Scientist: The target is nuclear transport factor 2 from Dictyostelium discoideum: MQSVDPQVVGVGKQFVEHYYGIFDSNRAGLTQIYQQQTTLTWEGKFLSGADAIVKHIVELPFQQTNRKINSIDCQQTYQPGIMITVTGTLIIDGEAKNQLKFVQVFNLASNNGSFLLINDFFRLVLD

The starting minibinder is: MSSPARREYQAKRRRLDRAAQRYMIQALQAPDDPRERARIRGGLREVRRALKSGRPADLDAAIRLVDQD

Predicted structure:
Amino acid sequence: MQSVDPQVVGVGKQFVEHYYGIFDSNRAGLTQIYQQQTTLTWEGKFLSGADAIVKHIVELPFQQTNRKINSIDCQQTYQPGIMITVTGTLIIDGEAKNQLKFVQVFNLASNNGSFLLINDFFRLVLD
Amino acid sequence: MSSPARREYQAKRRRLDRAAQRYMIQALQAPDDPRERARIRGGLREVRRALKSGRPADLDAAIRLVDQD
């Protein structure tokens, strides 16, 4: 039976929990995660660098989000690093009737025993 | 409330639920234009207020707002 290294899965899941914990509680705190070299494509809009990315996220026209994670898939990359794909649903401003499906992809680069976020893709899954 | 009146009321609520969803999608798509962001935020606020109150007059007012967009 083949499986992804449990350590890779553990790191990836820990990153996702940390990221959404900050996003959903106080998204200005994402300055802890986004780097100068990070790029984000948010619903097709390309943003480069922590300042631009965090500004974009903070200025989204809602107060809070909550989400349910449906899946987290992790693989080691040749970079080396970890590619993470997340699917789930999110709720804006407590509107439980209007759950929005999303996918997000994180690419973490290995850097001297730690991991840095270098690529981020966010998409609503619309019919 | 009669059966036709109840169906009409529920249709109005469903129309506003769909409008709220459209505003939420637009909010996450994050238009650059501040006027668009203000329109989205205002529209969502008014639709939510109408749905919370449930009064037919509030629903009708919110529908008129949505139809202008």

Colleague: Every structure and outcome here comes from prediction rather than measurement.

Scientist: Binder A27 rests against target P61, and binder Q29 hydrogen-bonds to target E43. If the starting sequence acquires A27R+Q29H, which way does binding move?

Colleague: Downward, most likely. No reliable bound arrangement emerges. Arginine may crowd P61, or histidine may miss the hydrogen bond, but this pair cannot separate the two.

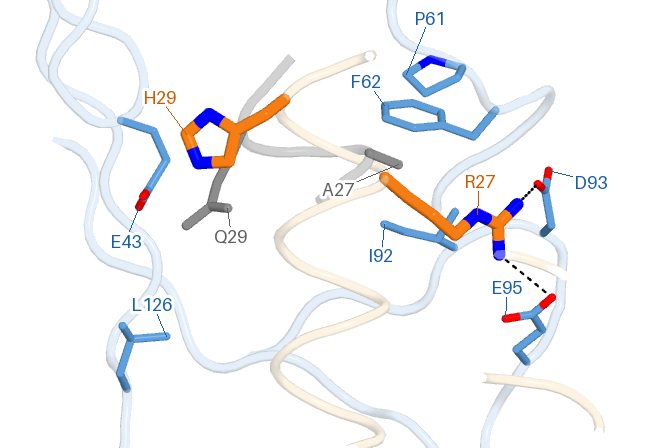
A27R+Q29H near target E43, P61 and F62, with old side chains gray, new ones orange and target residues blue. Dashes in these pictures mark polar contacts in a single prediction; the text goes by what most predictions agree on, which may be fewer bonds.

Scientist: Q29I alone replaces the glutamine that bonds to target E43. What is the expected outcome?

Colleague: Binding is likely impaired, again with no dependable placement. Isoleucine's side chain cannot hydrogen-bond, which suggests that the target's carboxylate needs a polar partner.

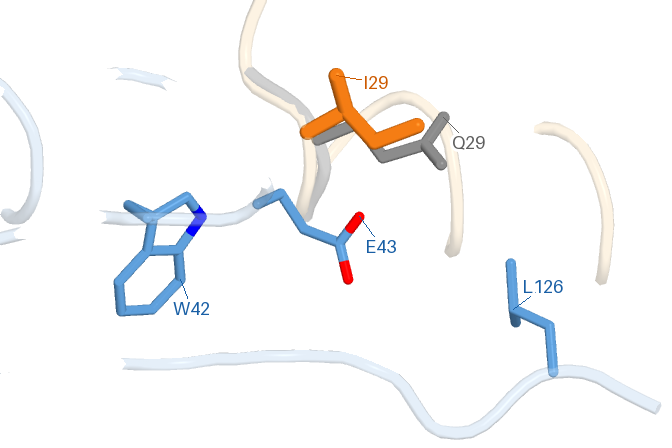
Q29I beside target W42, E43 and L126.

Scientist: Q29F+R48L changes that same glutamine along with binder R48, which forms salt bridges with target D93 and E95. Does it help or hurt?

Colleague: It hurts predicted binding, and the binder's position is uncertain. Both swaps put hydrophobic groups where polar ones met acids, though losing Q29 may be enough.

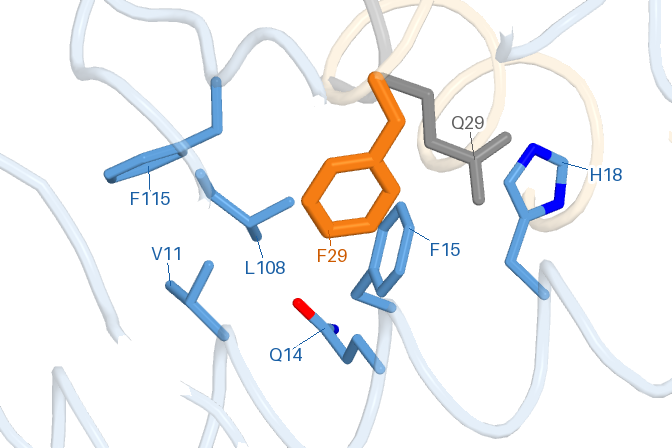
Q29F, with the old binder laid onto the new pose, near target Q14, F15, H18 and F115.

Scientist: Binder I25 nestles against target L124 and L126. Is I25W neutral?

Colleague: No, it is predicted to be detrimental, so the starting design remains the parent sequence. There is no trustworthy complex to inspect, but tryptophan is plausibly too bulky for the space beside those leucines.

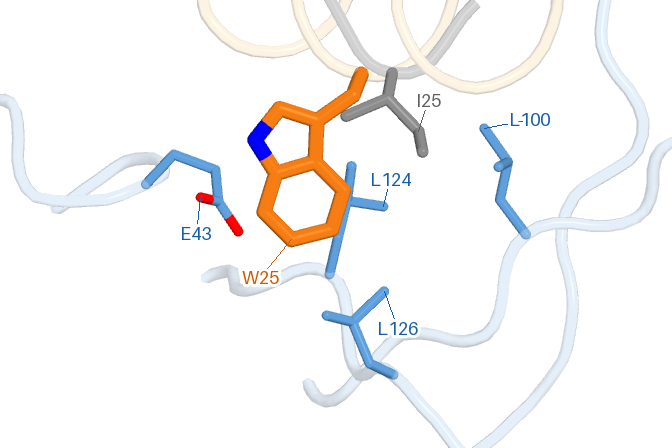
I25W among target L100, L124 and L126.

Scientist: Binder Q21 lies against target L100, while binder R37 only grazes target E59 and P61. Where does Q21Y+R37F take binding?

Colleague: Probably nowhere, and neither swap is kept. Y21 touches target N98 and L100, F37 meets target P61, and binder D17 gains a salt bridge to target K97. Binder I25 loses target L124, however, so gains and losses may cancel.

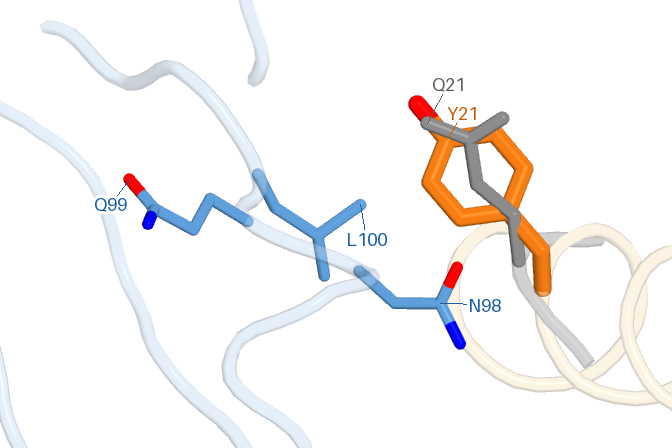
Q21Y beside target N98, Q99 and L100.

Scientist: Binder A30, in a loop, hardly reaches target K45, H56 and L60. How should A30W compare with the parent sequence?

Colleague: Predicted binding is greatly improved, and this variant becomes the parent sequence. W30 lies across target E59, L60 and P61 and hydrogen-bonds to the E59 backbone. The indole probably covers surface that alanine leaves exposed, with its NH anchoring the ring.

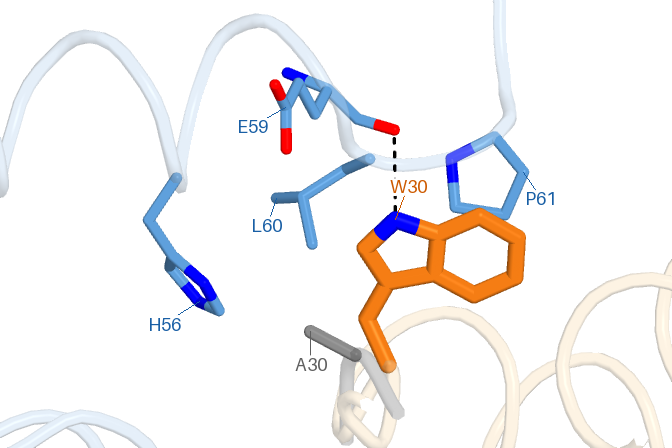
A30W beside target H56, E59, L60 and P61.

Scientist: In the binder's first helix, D17 now pairs with target K97, and M24 touches target E95 and N98. Does D17H+M24K help or hurt?

Colleague: It is expected to hurt. H17 has no lasting contact, K24 bridges to target D93, and the binder shifts, separating its I25 from target L124 and L126 and its Q21 from target L100. The new charge pair may not repay the lost bridge and packing.

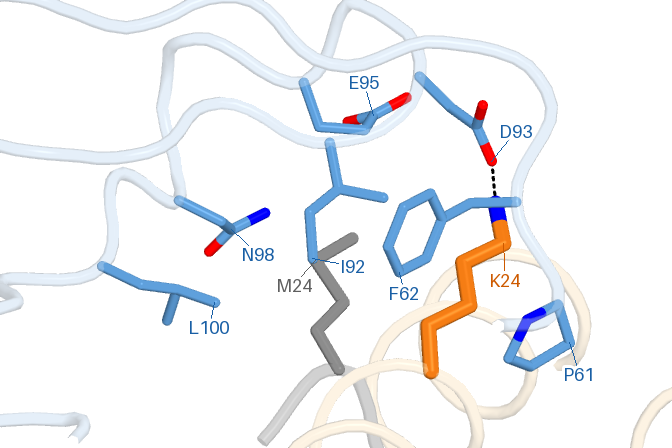
M24K near target I92, D93, E95 and N98.

Scientist: R41, in the binder's second helix, leans on target P61. Is R41I a neutral change?

Colleague: Yes, neutral in the prediction, so R41 stays. Isoleucine also touches P61, suggesting that this contact relies on hydrocarbon rather than charge.

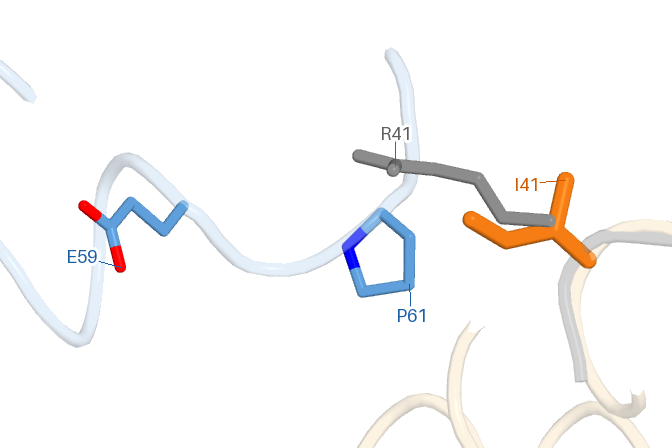
R41I beside target E59 and P61.

Scientist: Binder Q29 still bonds to target E43, and binder R48 to target D93 and E95. Which direction does binding go with Q29E+R48H?

Colleague: Sharply downward, most likely. E29 puts a negative charge beside E43, and H48 touches E95 without the salt bridges. Repulsion is a plausible cause, and fits the other setbacks on replacing Q29, but H48 may contribute.

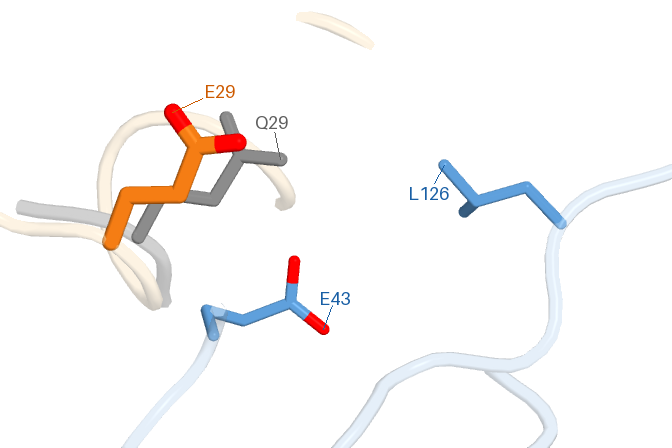
Q29E beside target E43 and L126.

Scientist: M24K+R48P replaces the methionine against target E95 and N98 and the arginine bridging target D93 and E95. What outcome is expected?

Colleague: Binding is likely improved, and both swaps join W30 in the parent sequence. K24 touches target I92, pairs with E95 and hydrogen-bonds to the N98 backbone. P48 makes no consistent contact, while binder L44 reaches target P61. The R48 bridges therefore look dispensable here. Proline might reshape the second helix, but neither swap can take sole credit.

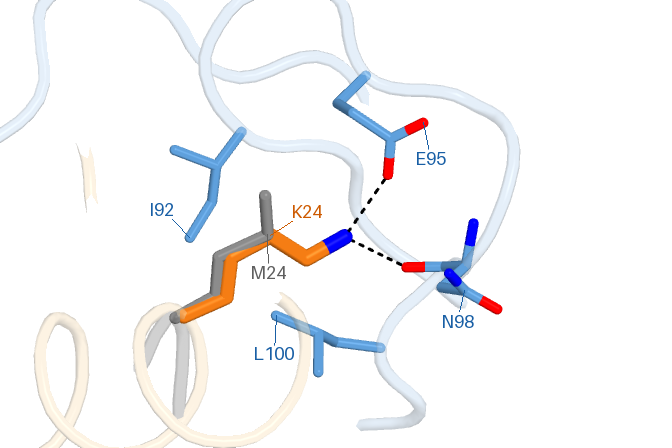
M24K among target I92, E95, N98 and L100.

Scientist: Binder A5 has no stable target contact, and K24 has those interactions with target I92, E95 and N98. Does A5S+K24M help or hurt?

Colleague: It helps, by prediction, and both swaps carry forward. S5 stays unengaged, M24 fits against the same target residues, and binder Q21 gains a hydrogen bond to N98. Methionine's flexible, nonpolar chain may suit this spot better than lysine, hinting that P48 drove the previous gain, although an effect of S5 cannot be excluded.

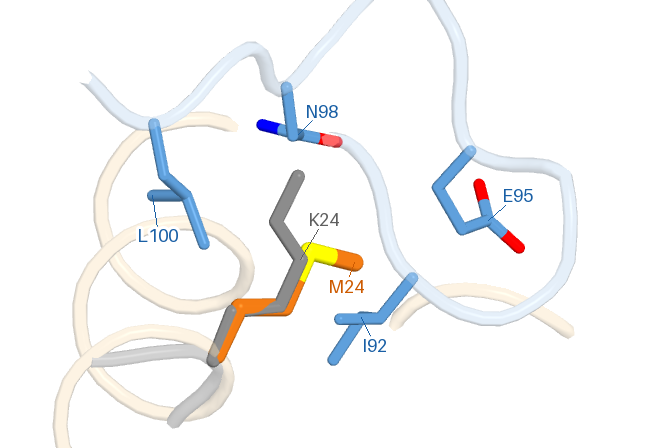
K24M among target I92, E95, N98 and L100.

Scientist: Binder M24 sits against target I92, E95 and N98, and binder W30 covers target E59, L60 and P61. Is M24L+W30G neutral?

Colleague: No, it is predicted to be severely detrimental. L24 still finds target I92, N98, Q99 and L100, but G30 only skims the surface, and binder Q21 loses its hydrogen bond. Given the effect of A30W alone, removing the indole is probably the main cost.

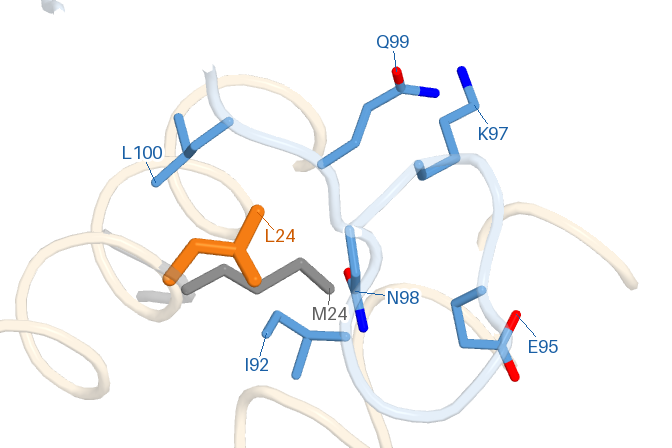
M24L near target I92, N98, Q99 and L100.

Scientist: Binder G42 has no regular partner on the target, while P48 now touches target E95. If the parent sequence acquires G42H+P48K, where does binding move?

Colleague: Downward, most likely. H42 finds no partner either, and K48 forms a salt bridge with E95. Meanwhile binder Q21 loses its bond to target N98, and binder M24 leaves target I92. Either swap could alter how the helices sit, at a cost the bridge apparently fails to cover.

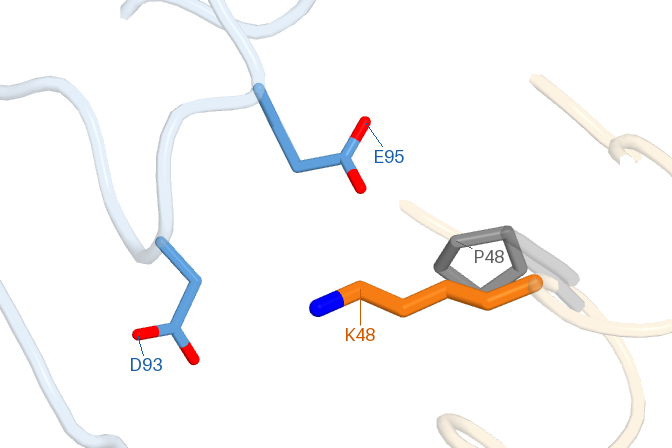
P48K beside target D93 and E95.

Scientist: Binder Q21 hydrogen-bonds to target N98, and binder L44 contacts target P61. What is expected of Q21H+L44F?

Colleague: Binding is likely impaired relative to the parent sequence. H21 makes a backbone hydrogen bond with N98, and F44 spreads over target P61, F62 and I92. Yet binder Q29 loses its hydrogen bond to target E43, which may outweigh the added packing.

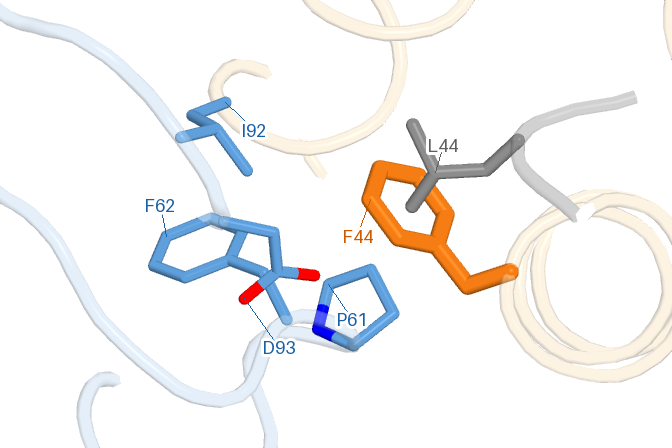
L44F near target P61, F62 and I92.

Scientist: Which design comes out best overall?

Colleague: The one carrying A5S+A30W+R48P, with a confidently modelled interface and far better predicted binding than the start: MSSPSRREYQAKRRRLDRAAQRYMIQALQWPDDPRERARIRGGLREVPRALKSGRPADLDAAIRLVDQD

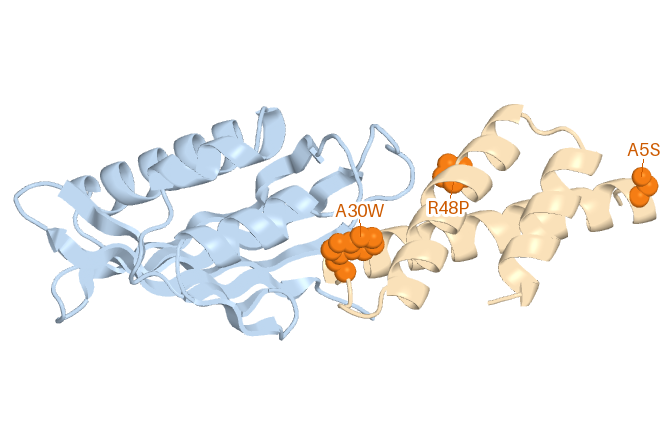
The whole final complex, with the target pale blue, the binder pale orange and side chains that differ from the start as orange spheres.

Scientist: What does this target want from a binder?

Colleague: The predictions most clearly favor tryptophan at binder position 30, covering target E59, L60 and P61, and glutamine at 29, offering a neutral hydrogen-bond partner to target E43.

Along the binder's first helix, they favor medium-sized hydrophobic side chains: I25 against target L124 and L126, and probably M24 against target I92, E95 and N98. Binder L28 contacts target F62, L100 and L124, and binder D32 pairs with target K45, though neither is ever varied. Binder D17 and Q21 add polar links to target K97 and N98. In the second helix, position 41 accepts arginine or isoleucine, and 48 needs no salt bridge.

The predictions argue against tryptophan at 25, a tiny residue at 30, and hydrophobic or acidic replacements at 29, although the acidic case rests on a paired swap. They also discourage adding a salt bridge or aromatic contact at the expense of existing packing and hydrogen bonds.